A tryptophan, the second of an adjacent pair on a helix, is the most distinctive residue of this site on the mitomycin resistance protein from Burkholderiales. The binder is a helical minibinder of 66 residues. All structures and binding effects described here are computed, and none has been measured.

Target sequence, possibly one domain of the protein: MSIKPPEKATRALECRSLEQIPNIGYALAADLRSIGIQWPADLIGRNAFALYLMLCKHTGVLQDPSVLDTFLAAVDFMSGSPAAPWWHYTAIRKEKYGQALQTLIDDDRSAPHRVEEAFAMYGP

Starting binder sequence: MSEYEILKIAIKELIKIAEELVKKHGDKFLEIYEQAKALYRKAGDSTPEELKRTIKEMREVIEKLL

Predicted starting complex, target first:
């Protein structure tokens, strides 16, 4: 018997673990678990920006914007969309959340207490 | 050399190409440059197959922008 790495699911119904979701490896799966996302189905109906802010709050640092792109892709995939690379979501992220994210970036440099307040809005 | 090491070298080459294009042509290459850098930073969360697809697609985007 040989040990093979887990293959990515091609459809949401095939996912049994977070690591089978396209674009989600061991590090991001651990991140999702740290904010209460235990199983692929837990992503259905979730707001990707809320998940991103929960992770920022949990880690205490503002995450790279591509993490939000990745969460957008993961939520779409679990909701029935075809698998797509995370970077296909950059345009959507910029359109929907670009101003909010830029404000967080700017405040993190000059007014960190406002960033902490924003993170708190999406806490448990 | 592992497949991941080979792919990370390919991503570094992509970053270098995109960086030079930003210097020569400005903003139209800036997004792909930032995306290539992000790909390198989070390469470990991708499978080799995912990295190969993304590298190929990013090269195609660069070619279309030229």
């Amino acid at each position: 018997m040989s040990i093979k790495p887990p293959e990515k699911a091609t459809r949401a119904l095939e996912c049994r673990s977070l690591e089978q979701i396209p674009n989600i490896g061991y590090a991001l799966a651990a991140d999702l678990r740290s904010i209460g996302i235990q199983w692929p189905a837990d992503l259905i109906g979730r707001n990707a920006f809320a998940l991103y802010l929960m992770l920022c709050k949990h880690t205490g640092v503002l995450q790279d914007p591509s993490v939000l792109d990745t969460f957008l892709a993961a939520v779409d995939f679990m909701s029935g969309s075809p698998a797509a690379p995370w970077w296909h979501y950059t345009a959507i992220r910029k359109e929907k959340y670009g101003q909010a994210l830029q404000t967080l970036i700017d405040d993190d440099r000059s007014a960190p207490h406002r960033v902490e307040e924003a993170f708190a809005m999406y806490g448990p | 050399m592992s497949e991941y090491e080979i792919l990370k070298i390919a991503i570094k080459e992509l970053i270098k190409i995109a960086e030079e294009l930003v210097k020569k042509h400005g903003d139209k290459f800036l997004e792909i440059y930032e995306q290539a850098k992000a790909l390198y930073r989070k390469a470990g969360d991708s499978t080799p197959e995912e990295l190969k697809r993304t590298i190929k697609e990013m090269r195609e985007v660069i070619e279309k922008l030229l």

That tryptophan is the target's W87. In the starting model it is surrounded by Q35 from the binder's second helix and T54, E57, M58 and V61 from its third. The binder's A38 and L39 lie against the neighbouring W86, while its E31 and R41 form salt bridges with the target's K94 and D64. Every edit changes the binder and is compared with the current lead, the best design so far.

Trial 1. Is the interaction with the target likely to be reinforced by L39→F/E50→R?

Result: No, likely undermined, and severely. The variant cannot be placed reliably on the target. In the starting design, L39 rests on the target's W86, while E50 lies against the target's K8 and hydrogen bonds to the backbone of N23. Phenylalanine may crowd W86, and arginine would bring a positive charge next to a lysine, but this trial cannot separate the two effects.

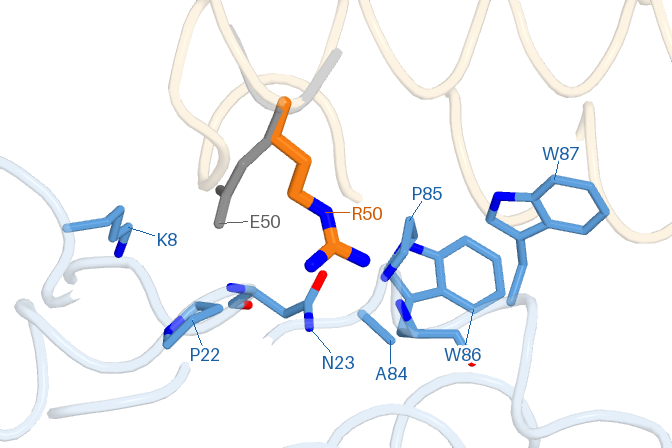
E50→R near the target's K8, N23 and W86, with the variant laid onto the earlier pose; in the close-ups the old side chain is gray, the new one orange and the target's residues blue. Only one of the repeated predictions is pictured each time, with dashes for its possible hydrogen bonds; only those that persist from model to model count as bonds in the text.

Trial 2. How would you rate K42→Y as a modification to binding?

Result: Harmful, most likely. The binder's K42, on the second helix, touches the target's S66 and hydrogen bonds to T70. Tyrosine lies against the target's D64 and V67 instead. The ring finds a surface to cover, but in this design that apparently fails to make up for the lost hydrogen bond and positive charge.

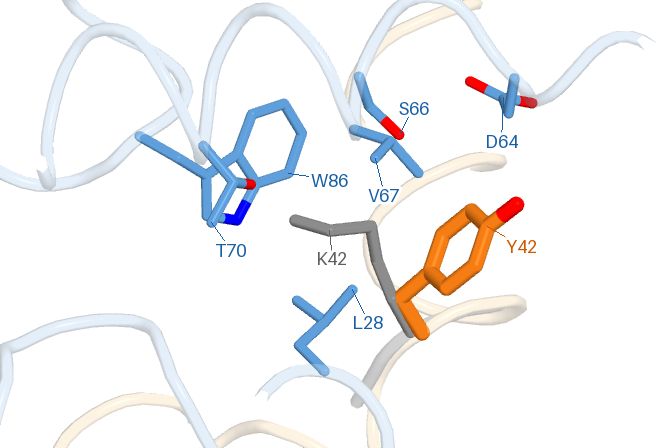
K42→Y beside the target's D64, S66, V67 and T70.

Trial 3. Does D45→E/S46→Q leave the target bound more firmly than the current lead does?

Result: Yes, more firmly in the prediction. At the end of the binder's second helix, E45 does what D45 did, nestling against the target's G25, A27 and L28 and hydrogen bonding to their backbone. An acid suits such a spot, since it can accept bonds from exposed backbone NH groups. In the following loop, S46 had no lasting contact, whereas the longer Q46 hydrogen bonds to the target's N23. That bond is a plausible source of the gain, though neither edit is tested alone. Both pass into the current lead.

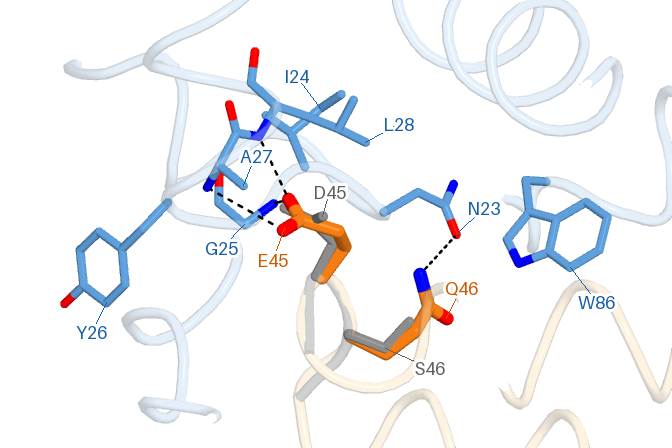
D45→E/S46→Q along the target's stretch from N23 to L28.

Trial 4. How would you characterise the binding outcome of E45→Y/M58→Y?

Result: Impaired binding is predicted, and the binder adopts a different pose. E45 had held the target's backbone around G25, and M58, on the third helix, had rested on W87. Now Y45 only grazes the target's T59, and Y58 lies against its M1. Losing the acid or crowding W87 could each have dislodged the binder.

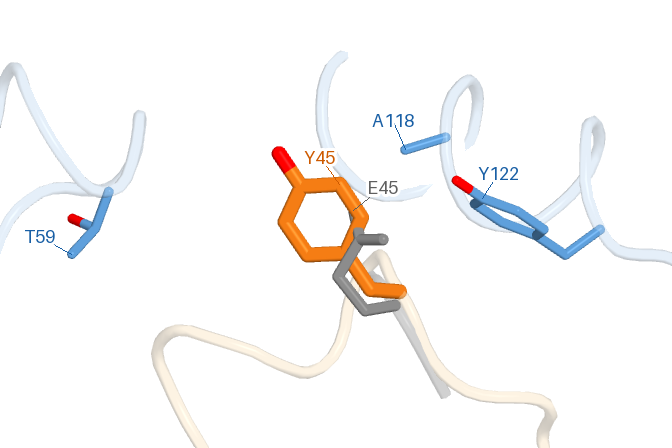
E45→Y with the target's T59, A118 and Y122, the earlier binder laid onto the variant's pose.

Trial 5. Is T54→N likely to reinforce the interaction?

Result: Yes, likely reinforced by a large margin. On the binder's third helix, T54 simply touches the target's W87, while N54 hydrogen bonds to it. Tryptophan is mostly hydrophobic but carries a ring NH, and a short amide is a good partner for that group. The new bond probably explains the gain, and N54 joins the current lead.

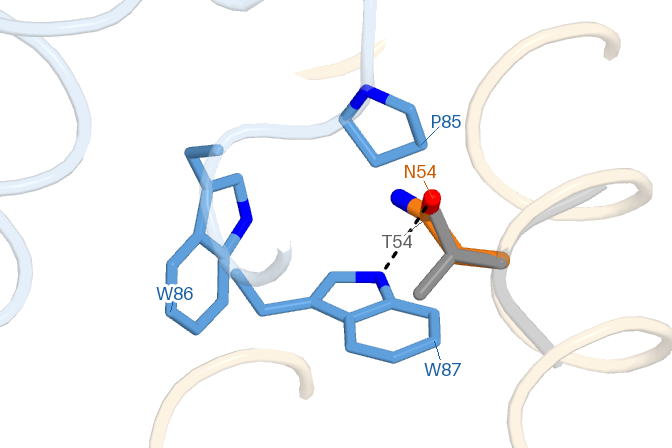
T54→N beside the target's P85, W86 and W87.

Trial 6. How does E45→D/E50→R rate as a change to binding?

Result: Very harmful, most likely. No dependable pose emerges to replace the one in which E45 holds the target's G25, A27 and L28 and E50 meets its K8 and N23. Aspartate at 45 made the same contacts as glutamate in the starting design, and R50 also featured in trial 1. Suspicion therefore falls on arginine next to the target's K8, although that edit is not isolated.

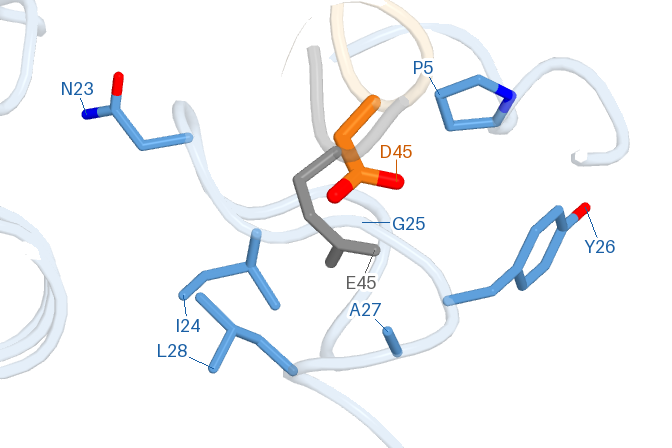
E45→D near the target's G25, A27 and L28.

Trial 7. Would Q46→F/N54→T hold the target more firmly than the current lead?

Result: No, it is predicted to hold far less firmly, and the model settles on no trustworthy pose. The edits remove the side chains that hydrogen bond to the target's N23 and W87. Trial 5 suggests that returning to threonine is costly in itself. Phenylalanine cannot replace the bond made by Q46, but its share of the loss is unknown.

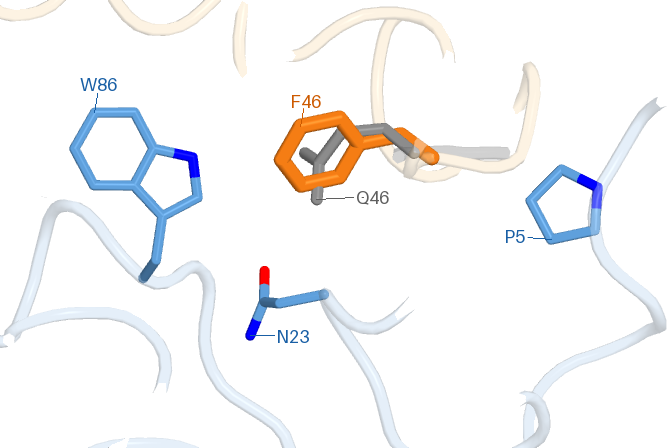
Q46→F near the target's P5, N23 and W86.

Trial 8. What binding outcome would you expect from Q35→Y?

Result: Greatly impaired binding, by the prediction. The binder's Q35 rests on the target's W87 and hydrogen bonds to both its backbone and T90. Tyrosine still touches both residues but makes neither bond. Nearby, the binder's E31 loses touch with T90, and its L39 with W86. New hydrogen bonds from the binder's K42 to S66 and R53 to the backbone of A83 do not compensate. An amide, able to donate and accept hydrogen bonds, seems to fit here better than a bulky ring.

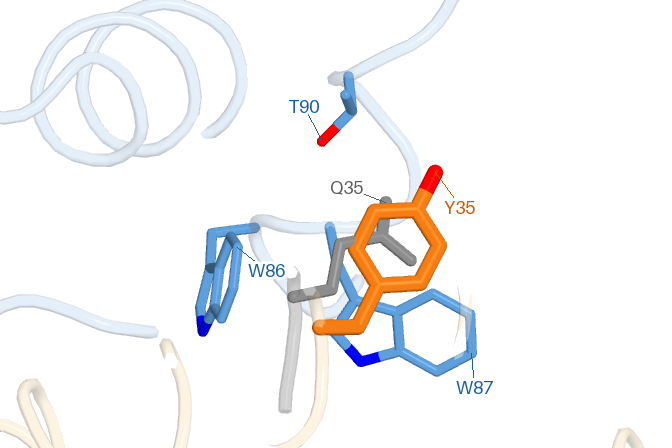
Q35→Y beside the target's W86, W87 and T90.

Trial 9. Is the interaction likely to be reinforced by K42→F?

Result: Yes, likely reinforced. In the current lead, K42 only touches the target's S66, with no bond to T70. Phenylalanine covers the target's D64 and V67, and the valine offers a natural hydrophobic partner. Tyrosine reached the same residues in trial 2 yet fared worse, so the ring's contacts alone do not explain the gain. The hydroxyl may have been a burden, or the lysine may have had more to lose in that earlier design. F42 is carried forward.

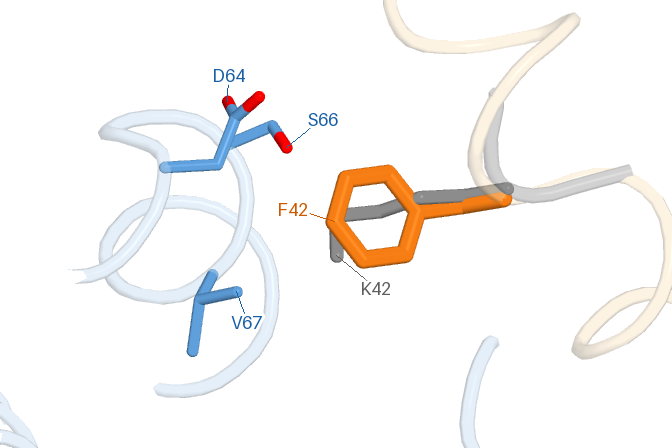
K42→F beside the target's D64, S66 and V67.

Trial 10. How would you rate the effect of N54→F on binding?

Result: Very harmful, most likely. In the current lead, N54 touches the target's P85 as well as bonding to W87. Phenylalanine lies against both but cannot form the hydrogen bond. The bonds from the binder's Q46 to N23 and E57 to H88 also disappear, suggesting that the larger side chain disturbs the surrounding fit.

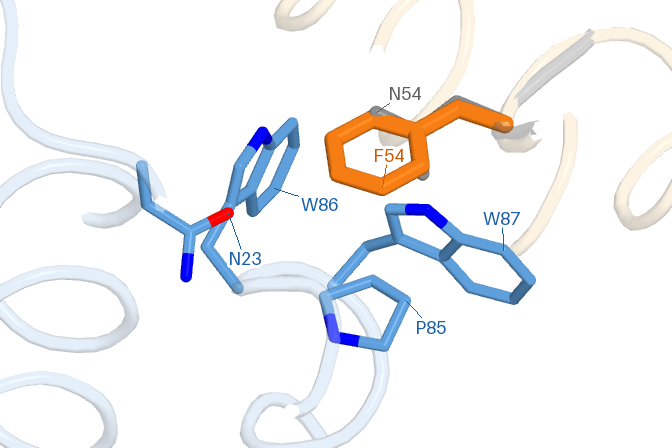
N54→F among the target's N23, P85, W86 and W87.

Trial 11. Does Y4→E/E57→Y leave the target more firmly bound?

Result: No, much less firmly in the model. Y4, on the binder's first helix, touches the target's S2 and K4, while E4 makes no stable contact. On the third helix, Y57 stays against the target's W87 but lacks the hydrogen bond from E57 to H88. The binder's R41 and F42 gain some packing, but its E31 loses both T90 and the salt bridge to K94, and its Q35 loses the bond to the W87 backbone. Losses around W87 point toward Y57, without clearing E4.

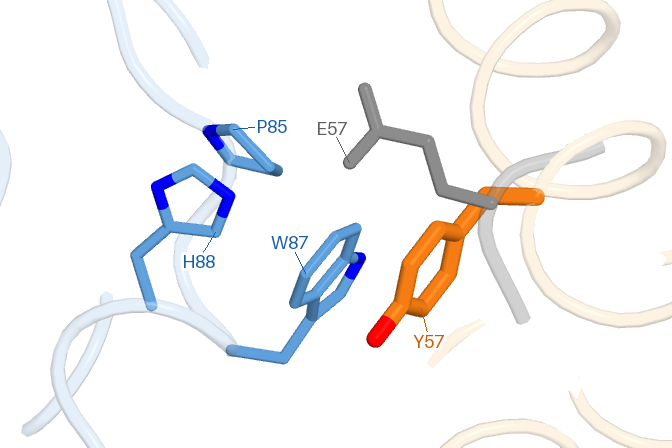
E57→Y beside the target's P85, W87 and H88.

Trial 12. How would you characterise binding after F42→H?

Result: Essentially unchanged binding is predicted. Where phenylalanine covers the target's D64 and V67, histidine hydrogen bonds to D64 and S66. This patch has both polar and hydrophobic groups, so the trade may be about even. The current lead keeps F42.

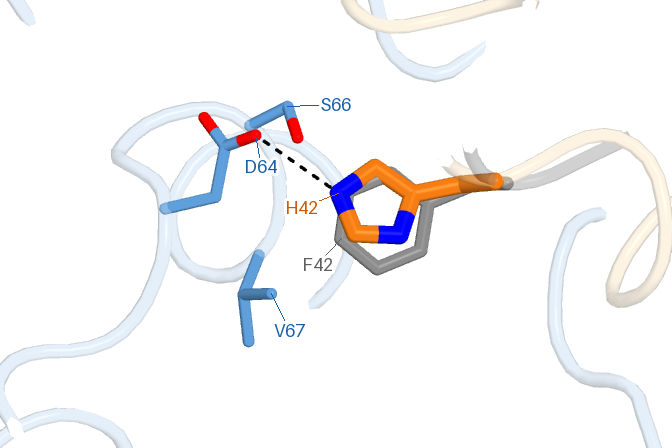
F42→H beside the target's D64, S66 and V67.

Trial 13. Is A36→L likely to reinforce the interaction with the target?

Result: No, likely left as is. Neither side chain at this position on the binder's second helix makes a lasting contact with the target. Elsewhere, the binder's Q35 gains contact with W86, while its Y4 and N54 slip off the target's K4 and P85, with little net effect. A36 stays.

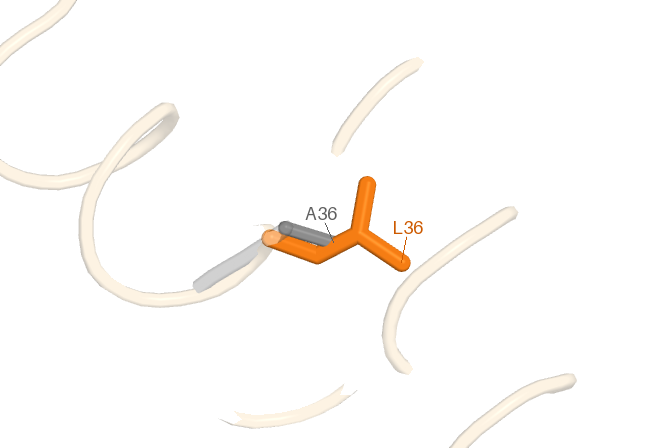
A36→L, with no target residue close enough to be drawn.

Trial 14. How does Y4→A rate as a modification to binding?

Result: Neutral, most likely. Alanine gives up the tyrosine's contacts with the target's S2 and K4, and the binder's P48 also leaves K4. These contacts near the start of the target's chain seem dispensable. That adds to the suspicion of Y57 in trial 11, although glutamate at position 4 need not behave like alanine. Y4 is retained.

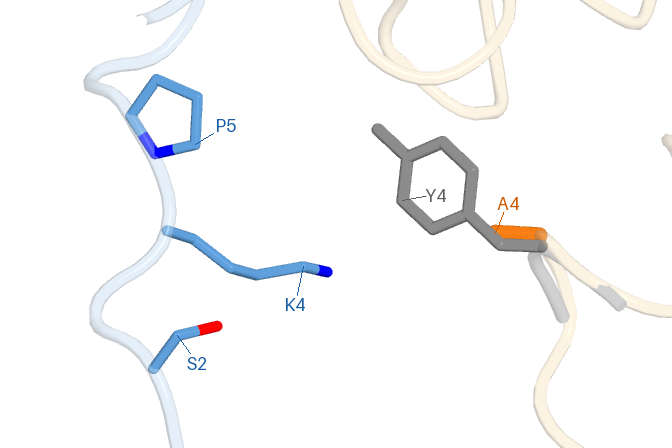
Y4→A near the target's S2, K4 and P5.

Trial 15. With R41→K, is the target bound more firmly than by the current lead?

Result: No, about as firmly in the prediction. From the binder's second helix, lysine makes the same salt bridge to the target's D64 that arginine does. Either positive side chain appears to serve, and R41 remains.

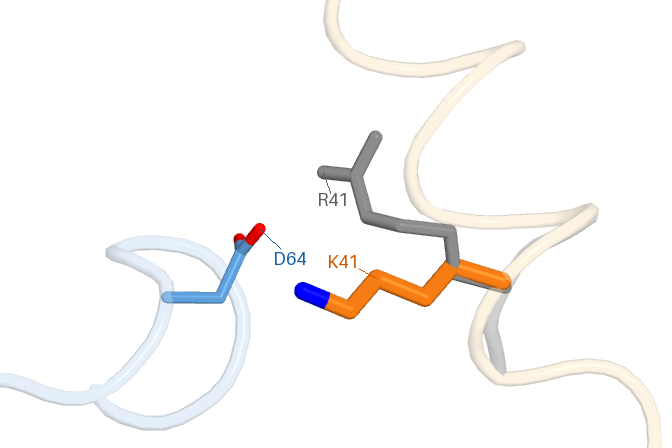
R41→K facing the target's D64.

Trial 16. What binding outcome would you expect from N54→M?

Result: Greatly impaired binding is predicted. Methionine touches the target's P85 and W87 without the asparagine's hydrogen bond. The binder's L39 and E57 make new contacts with W87, and its F42 with S66, but its E31 parts from T90 and K94, and its Y4 from K4. Threonine, phenylalanine and methionine all touch W87 and all fall far behind asparagine, which suggests that the hydrogen bond matters more than packing here.

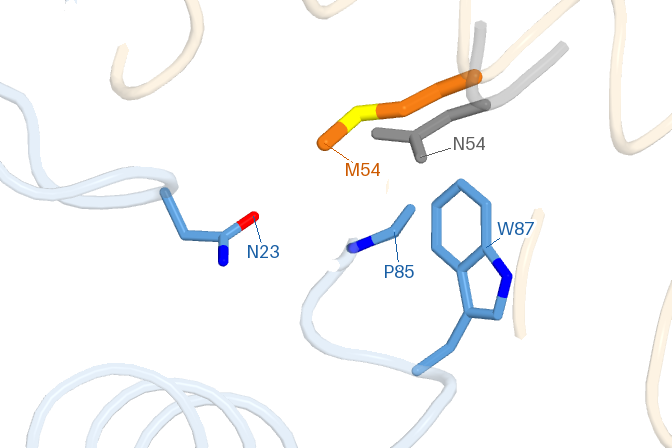
N54→M near the target's N23, P85 and W87.

The best design overall is the one from trial 9, carrying K42→F/D45→E/S46→Q/T54→N. It is predicted to bind far better than the starting design, and its interface is modelled with confidence.

Final binder sequence: MSEYEILKIAIKELIKIAEELVKKHGDKFLEIYEQAKALYRFAGEQTPEELKRNIKEMREVIEKLL

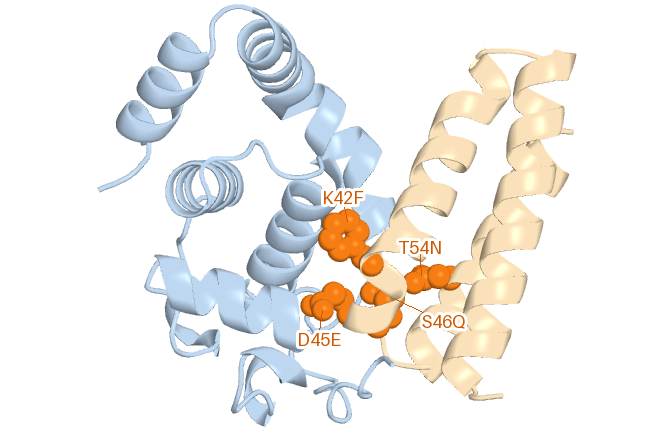
The whole final complex, with the target pale blue, the binder pale orange and the side chains that differ from the start as orange spheres.

The predictions favor a binder that surrounds the target's W87 with both packing and well-placed hydrogen bonds. The clearest preferences are for amides, asparagine at binder position 54 and glutamine at 35. The favored design also keeps E57 bonded to the target's H88, M58 and V61 against W87, and A38 and L39 against W86, though these are not tested singly.

Further out, the predictions favor an acid at 45 for the target's backbone from G25 to L28, with glutamine at 46 reaching N23. They favor phenylalanine or histidine at 42 beside the target's D64, and accept arginine or lysine at 41. Glutamates at 31 and 50 complement the target's K94 and K8, while positions 4 and 36 seem to contribute little.

The main thing to avoid, on these predictions, is trading a hydrogen bond near the target's W87 for bulk, as with tyrosine at 35, phenylalanine or methionine at 54, and probably tyrosine at 57. Tyrosine at 42 is disfavored in the one design that tests it, and arginine at 50 is suspect, though seen only alongside other edits.